# Side-chain swaps in a minibinder against a bacterial four-helix bundle protein

Target, a bacterial four-helix bundle protein: MYARSFEELNIWQSSQDLSVQIYALFKACHDYGFKDQIQRAAVSVMNNIAEGFERESKADFARFLLISKASSGEVRSMLYLANKLNYLTKDQSDGLITSYKKLSTSIQSLRKSILQN

Starting minibinder, 74 residues: MPPFQFTDEELDAFFDAQKVPLTKRELEAAKEDAREAGSPKELLSAIKFFLEKAGAGGAFELFRRLVKERTGLN

Backbone model:
């Protein structure tokens, strides 16, 4: 891995962009418990990538990436529920679900690359 | 299943019995890491990480003993 900082990682940049979208879509949501939970899960994806990158151990970085991948799954699970509760339209939820699936795959790909070395 | 492996349910029981404060996403990561472990050493390393992250590193020696019982290792 030759990135000099976590800001250079595509998975970090994508996770931040998706977090911004989560915050924007739920800005007017009055279900404060749901909103808080999904926003925390979105930020957790981003922060675990950054925290893992700052570790000296590749094994530790890979474990933070597992936590990040699990957090992306939590957001995706909640996006299905957000559509069922009519907090998001189907187009809005499907778009974000697809994006978090792609992010999860990218996180796993980096993780496997780290463990291969 | 290799003798050193723990099922998801066994890991749930261990973390619960030791009152390890893992978040849901940390627990899911720990289970995935443990399922991928190819040796007792890899399993112990994974569990040590999550215990230390949760501030429950004191439970590691109990976990090491459980692995020894399954594998017959010293």
């Amino acid at each position: 891995m030759y990135a000099r900082s976590f800001e250079e990682l595509n998975i970090w940049q994508s996770s931040q962009d998706l977090s911004v979208q989560i915050y924007a879509l739920f800005k007017a949501c009055h279900d404060y418990g749901f909103k808080d939970q999904i926003q925390r899960a979105a930020v957790s994806v981003m922060n675990n990538i950054a925290e893992g990158f700052e570790r000296e151990s590749k094994a530790d970085f890979a474990r933070f990436l597992l936590i990040s991948k699990a957090s992306s799954g939590e957001v995706r699970s909640m996006l299905y529920l957000a559509n069922k509760l009519n907090y998001l339209t189907k187009d809005q939820s499907d778009g974000l679900i697809t994006s978090y699936k792609k992010l999860s795959t990218s996180i796993q790909s980096l993780r496997k690359s780290i463990l291969q070395n | 299943m290799p003798p050193f492996q723990f099922t998801d349910e066994e890991l749930d029981a261990f973390f619960d019995a030791q009152k390890v404060p893992l978040t849901k996403r940390e627990l899911e990561a720990a289970k995935e890491d443990a399922r991928e472990a190819g040796s007792p050493k890899e399993l112990l390393s994974a569990i040590k990480f999550f215990l230390e992250k949760a501030g429950a590193g004191g439970a590691f020696e109990l976990f090491r003993r459980l692995v020894k019982e399954r594998t017959g290792l010293n």

The site centred on a helical stretch of the target, where F64, L66, I67 and A70 formed a nonpolar patch bordered by D60, R63, K69, S71, E74 and R111. The binder met it with helix 2 (R25, E26, A29, E32, D33, E36) and helix 3 (S45, F49, F50, K53).

All structures and outcomes were computed rather than measured, with each variant judged by the score a structure prediction model gave its interface. Each candidate was made from, and compared with, the best design so far, called the template.

## Candidate 1: A17E + E28A + S45D

A17E + E28A + S45D was far superior by the score and became the template. Binder S45 had hydrogen-bonded to target R63, whereas D45 only grazed it, and binder D33 now packed against that arginine as well. Position 17 had no steady contact, and position 28 skimmed target A70 before and after. Extra negative charge near R63 may have helped, as may alanine's preference for helices, but no single swap could be credited.

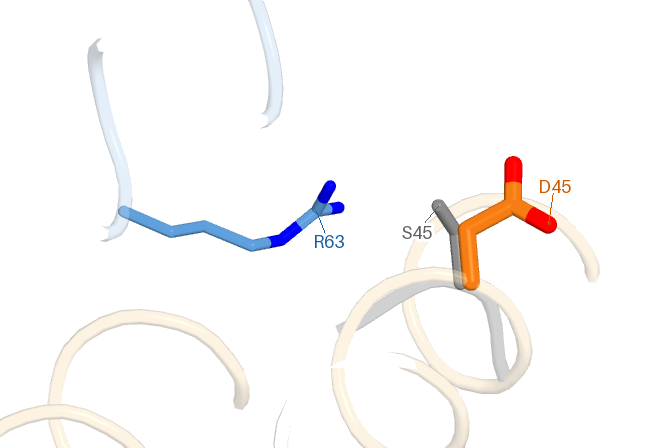
S45D beside target R63, with the old side chain in gray, the new one in orange and the target in blue. Only one of the repeated predictions is pictured each time, with dashes for its possible hydrogen bonds; the text follows the consensus of the predictions, so the two can differ.

## Candidate 2: R25N + A29F + D33Y

R25N + A29F + D33Y was far inferior by the score and was discarded. In the template, binder R25 and D33 formed salt bridges with target E74 and R63 respectively, while A29 lay against target L66 and I67. The variant could not be placed with confidence. Lost charge pairing and crowding by the phenylalanine were both plausible causes.

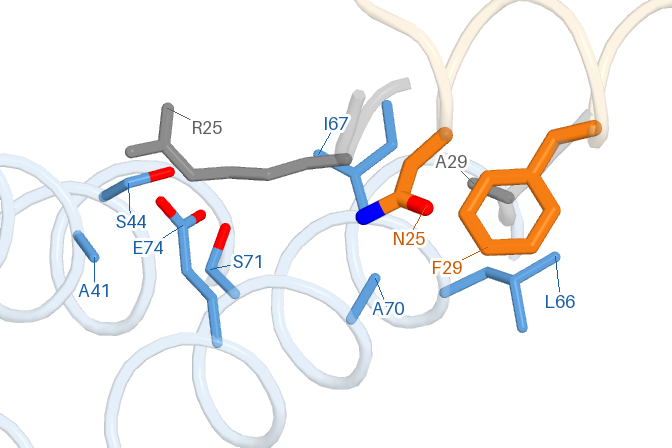
R25N and A29F, with target residues including L66, I67, S71 and E74.

## Candidate 3: A29K + E36Y + K53Y

By the score, A29K + E36Y + K53Y was far inferior, so the template stood. The swaps put a long, charged side chain where alanine had met the nonpolar patch, removed the acid paired with target R111, and replaced a lysine lying on target F64 and I67. No reliable pose emerged to show which mattered.

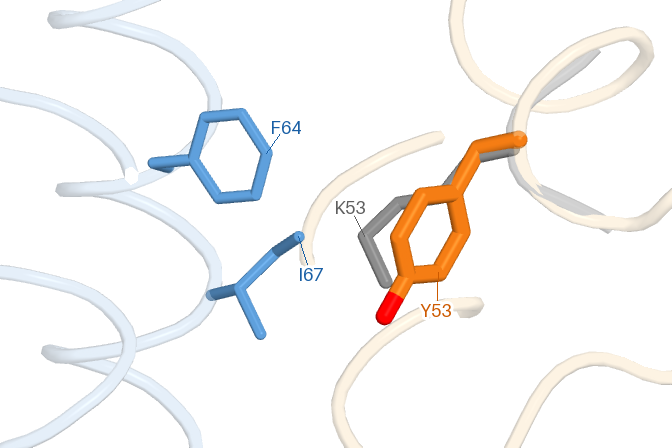
K53Y near target F64 and I67, with the variant overlaid on the template's pose.

## Candidate 4: A46E

The single swap A46E proved far inferior by the score and was dropped. Binder A46 had only brushed target R63, yet glutamate there left the docking uncertain. Although an acid can pair with arginine, this position may have lacked room for the larger side chain, or needed alanine for the binder's own packing.

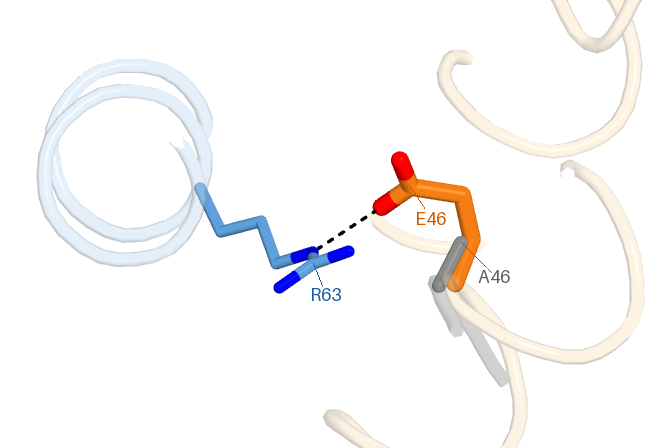
A46E beside target R63.

## Candidate 5: D45Q + K53M

D45Q + K53M was inferior by the score and was not kept. Binder position 45 retained its marginal contact with target R63. K53 had rested on both F64 and I67 of the target, but M53 packed against I67 alone. Lysine's hydrocarbon stem can cover nonpolar surface while its charged tip stays in water, and methionine may have covered less of this patch.

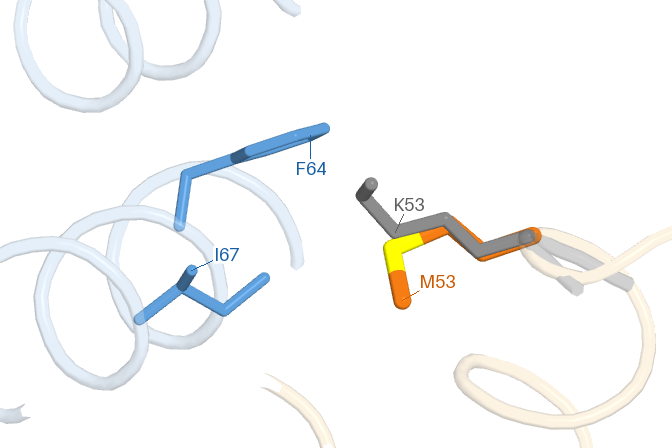
K53M with target F64 and I67.

## Candidate 6: R25V

R25V was superior by the score and became the template. Binder R25 had packed against target S44 and S71, hydrogen-bonded to S71 and formed a salt bridge with E74. Valine gave up both polar bonds and settled against A70, S71 and E74. A compact side chain apparently suited this spot, perhaps because arginine's bonds did not repay the cost of immobilizing it and displacing water.

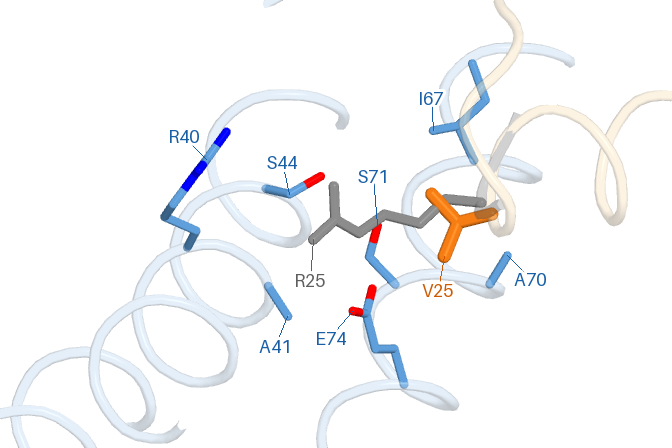
R25V among target residues including S44, A70, S71 and E74.

## Candidate 7: E32L + K53W

The pair E32L + K53W was far inferior by the score and was set aside. Binder E32 had combined packing against target L66 with a salt bridge to K69, which leucine could not form. Tryptophan put a rigid double ring where flexible K53 had crossed target F64 and I67. Either swap might explain why no dependable complex was predicted.

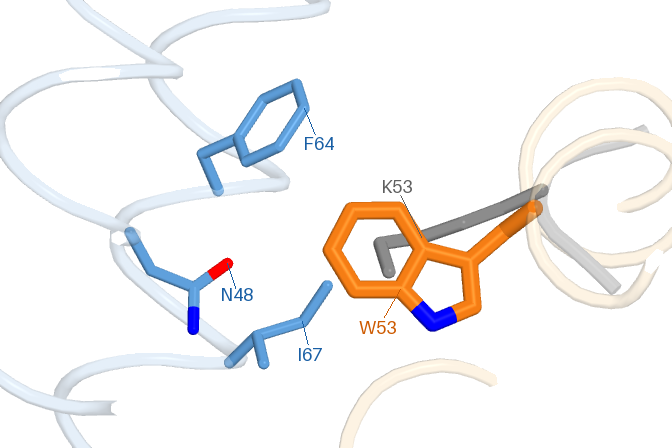
K53W with target N48, F64 and I67.

## Candidate 8: D33K + F49Q

D33K + F49Q came out far inferior by the score, leaving the template unchanged. Both original residues had engaged target R63, D33 through charge and packing, and F49 with a ring that also met D60 and F64. The variant's placement was uncertain, but repulsion between lysine and arginine and the loss of aromatic surface were likely liabilities.

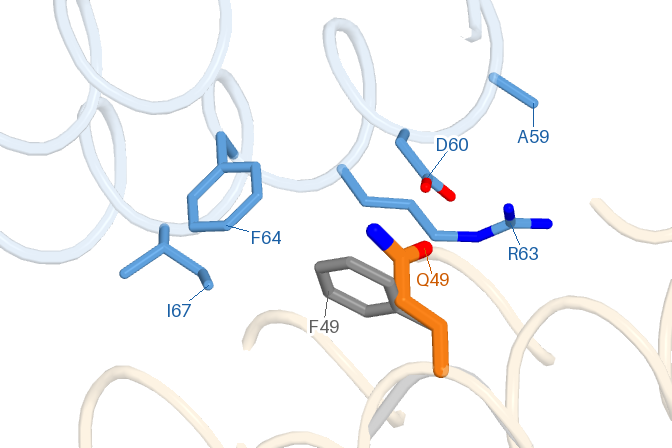
F49Q overlaid on the template's pose, near target residues including D60, R63 and F64.

## Candidate 9: V25A + G38E

By the score, V25A + G38E was superior, and both swaps entered the template. Binder A25 still lay against target A70 and S71 but no longer against E74. Loop position 38 made no lasting contact in either form. The contacts did not explain the gain, which could have come from either swap, though a small residue evidently sufficed at 25.

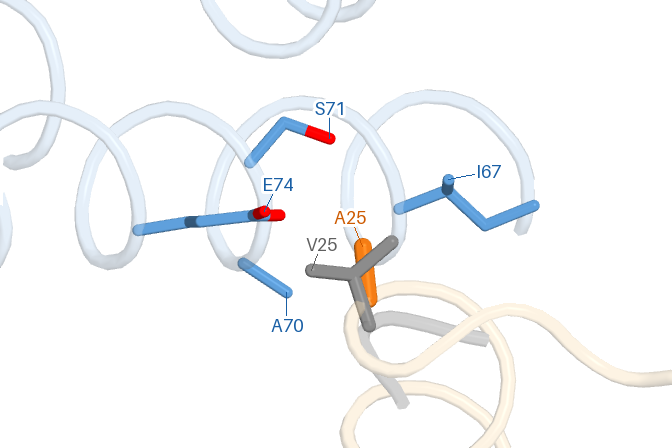
V25A with target I67, A70, S71 and E74.

## Candidate 10: A29L + E36Q

A29L + E36Q was far inferior by the score and was discarded. In this template, binder E36 formed salt bridges with target R111 and K112, and glutamine removed the necessary charge. Leucine may also have crowded target L66 and I67. As with phenylalanine and lysine at 29, no trustworthy pose resulted, although each enlargement had come with other swaps.

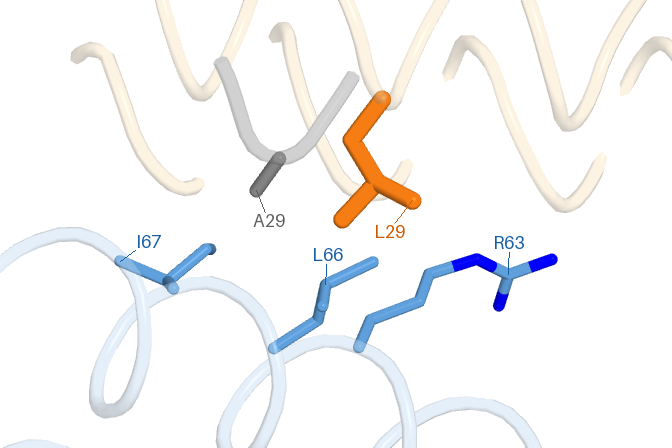
A29L with target R63, L66 and I67.

## Candidate 11: K24P + K41E

K24P + K41E was about level with the template by the score and was not adopted. Neither binder position touched the target consistently, before or after. Proline often disrupts helices, but position 24 lay near the start of helix 2, where it was probably easier to accommodate.

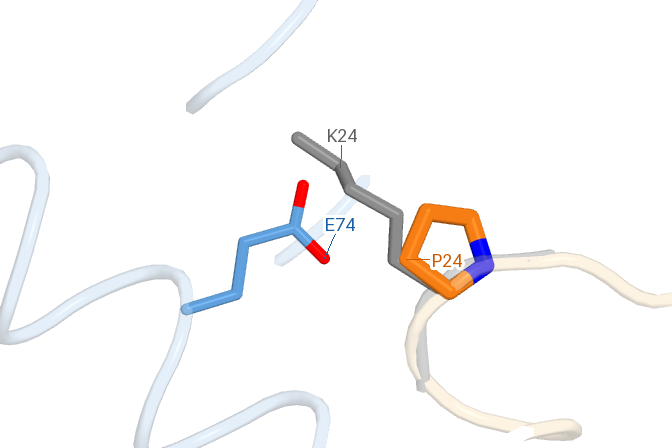
K24P with target E74.

## Candidate 12: D45Q

D45Q alone left the score essentially unchanged, and the template kept D45. Both side chains made only glancing contact with target R63, so the negative charge appeared dispensable. This pointed to K53M as the cause of the decline in candidate 5, although the template had since changed.

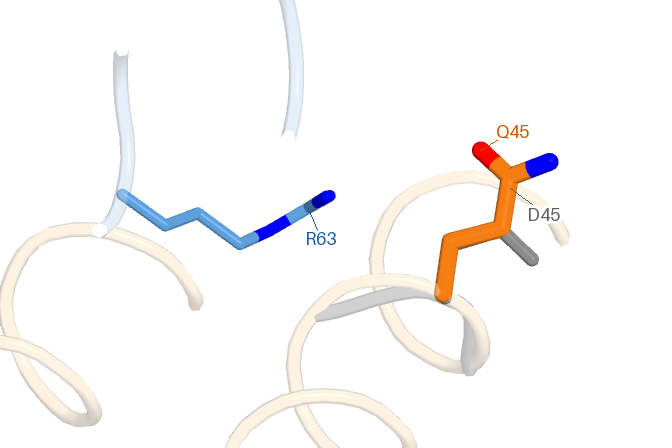
D45Q beside target R63.

## Candidate 13: D33I + F49Y

With D33I + F49Y, the design was far inferior by the score and was dropped. Isoleucine could not reproduce binder D33's salt bridge to target R63. Tyrosine kept the ring at 49 but added a hydroxyl, which may have fitted poorly among target D60, R63 and F64. The predicted docking was too uncertain to separate these explanations.

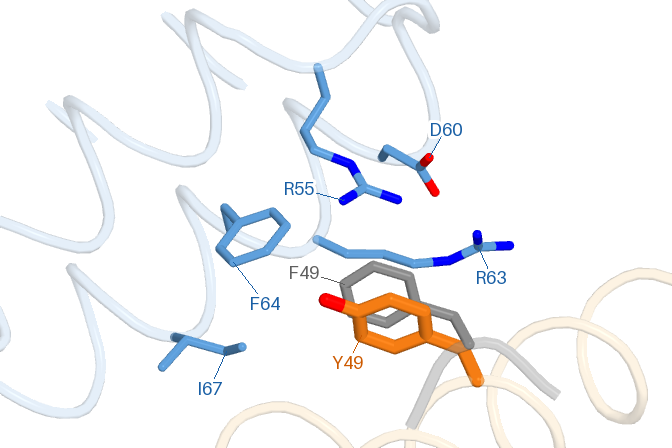
F49Y with target R55, D60, R63, F64 and I67.

## Candidate 14: E26I + A29G + F49L

E26I + A29G + F49L ranked far inferior by the score, and the template stood. Binder E26 and A29 had both met target I67, while F49 covered the area around target F64. The variant had no reliable pose. Glycine may have loosened helix 2 while removing a packing methyl group, and leucine may have replaced the flat ring poorly.

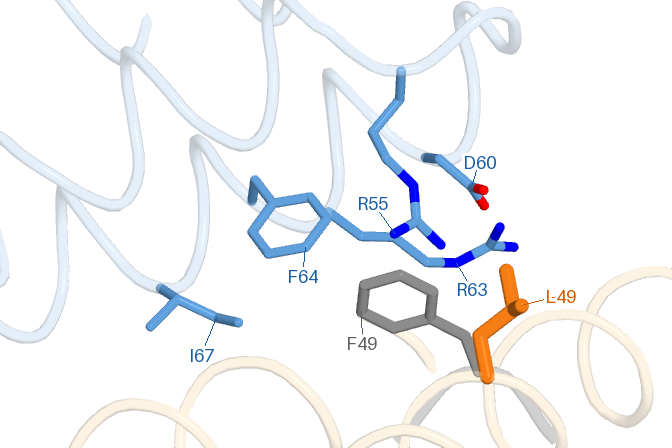
F49L overlaid on the template's pose, with target residues including D60, R63 and F64.

## Candidate 15: D45A + F49I

By the score, D45A + F49I was far inferior, and it was not retained. The binder could no longer be positioned confidently. Because position 45 had little contact with target R63 and had tolerated glutamine, F49I was the likelier cause. Branched isoleucine was nonpolar but probably the wrong shape to span target D60, R63 and F64.

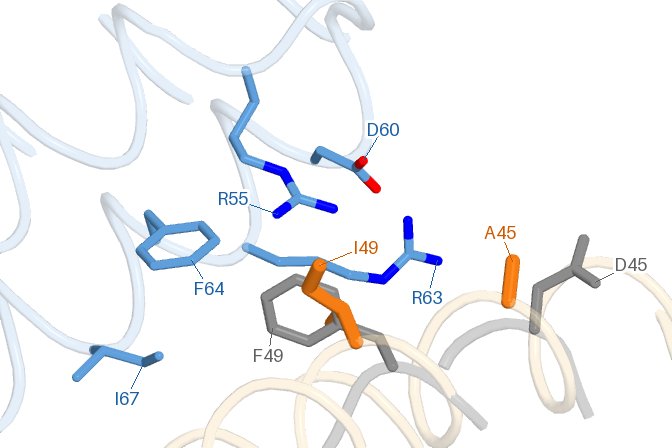
F49I and D45A, with target residues including D60, R63 and F64.

## Candidate 16: E26D + E36D + F50Y

E26D + E36D + F50Y was far inferior by the score and was set aside. Binder D26 only grazed target I67, where glutamate had packed, and D36 lost the salt bridges to target R111 and K112. Y50 still lay against target R63 and I67, but binder D33 stopped packing against R63. The acids kept their charge while each losing a methylene group, suggesting that reach mattered, though the tyrosine may have contributed.

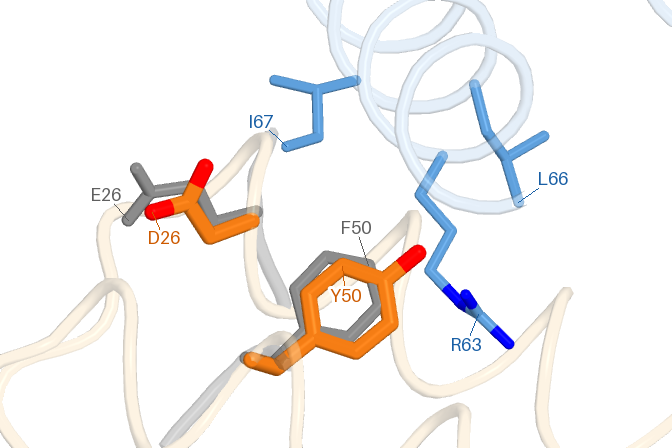
F50Y and E26D with target R63, L66 and I67.

## Candidate 17: E32Y

E32Y was inferior by the score, so E32 stayed. Tyrosine preserved the packing against target L66 but exchanged the salt bridge with K69 for a hydrogen bond to Q108. Binder D33 also lost its packing against target R63. The new bond apparently did not make up for those losses.

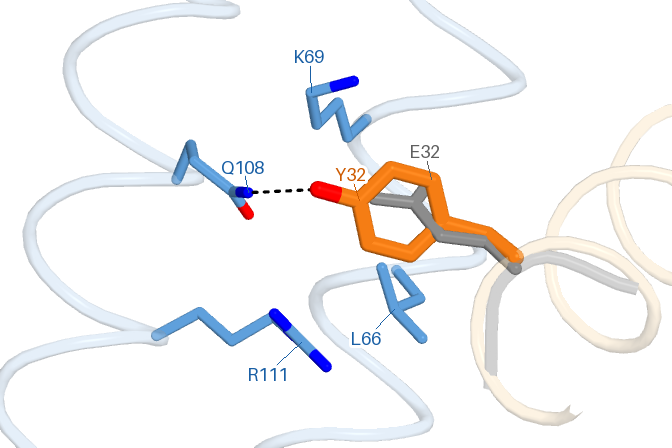
E32Y with target L66, K69, Q108 and R111.

## Candidate 18: R65K

R65K was comparable to the template by the score and was not carried forward. Binder position 65, in helix 4, had no persistent target contact with either residue, and the swap preserved its positive charge.

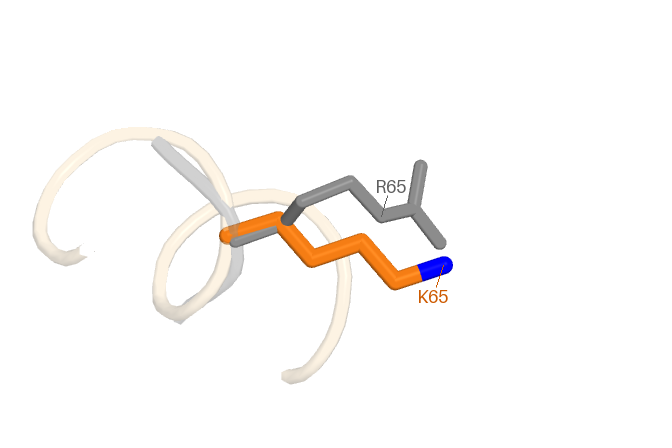
R65K, with no target residue close enough to be drawn.

## What the predictions favored

Candidate 9 was the best design, far superior to the start by the score and with a confidently predicted interface. It carried A17E + R25A + E28A + G38E + S45D.

Final sequence: MPPFQFTDEELDAFFDEQKVPLTKAELAAAKEDAREAESPKELLDAIKFFLEKAGAGGAFELFRRLVKERTGLN

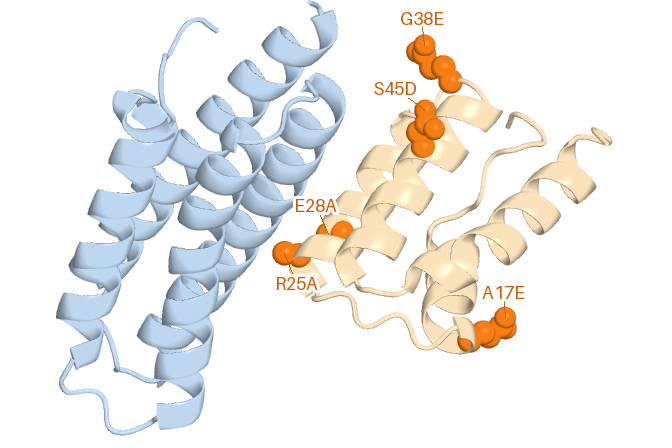
The final complex, with the target in pale blue, the binder in pale orange and side chains that differ from the start as orange spheres.

The predictions favored closely fitted cover for the target's nonpolar patch. Binder A29 lay against target L66 and I67, F49 against D60, R63 and F64, and F50 against R63 and I67. The long side chains of binder E26 and K53 added packing around target I67. At binder position 25, valine or alanine beside target A70 and S71 was preferred to arginine.

Around this core, the favored designs matched the target's basic residues with acids: binder E32 with K69, D33 with R63, and E36 with R111 and K112. Binder positions 24, 41, 45 and 65 tolerated some variation.

Single swaps argued directly against glutamate at 46 and tyrosine at 32. With less certainty, because the swaps came in groups, the predictions also disfavored replacing A29, F49, F50 or K53, removing the charge at 33 or 36, and shortening the glutamates at 26 and 36.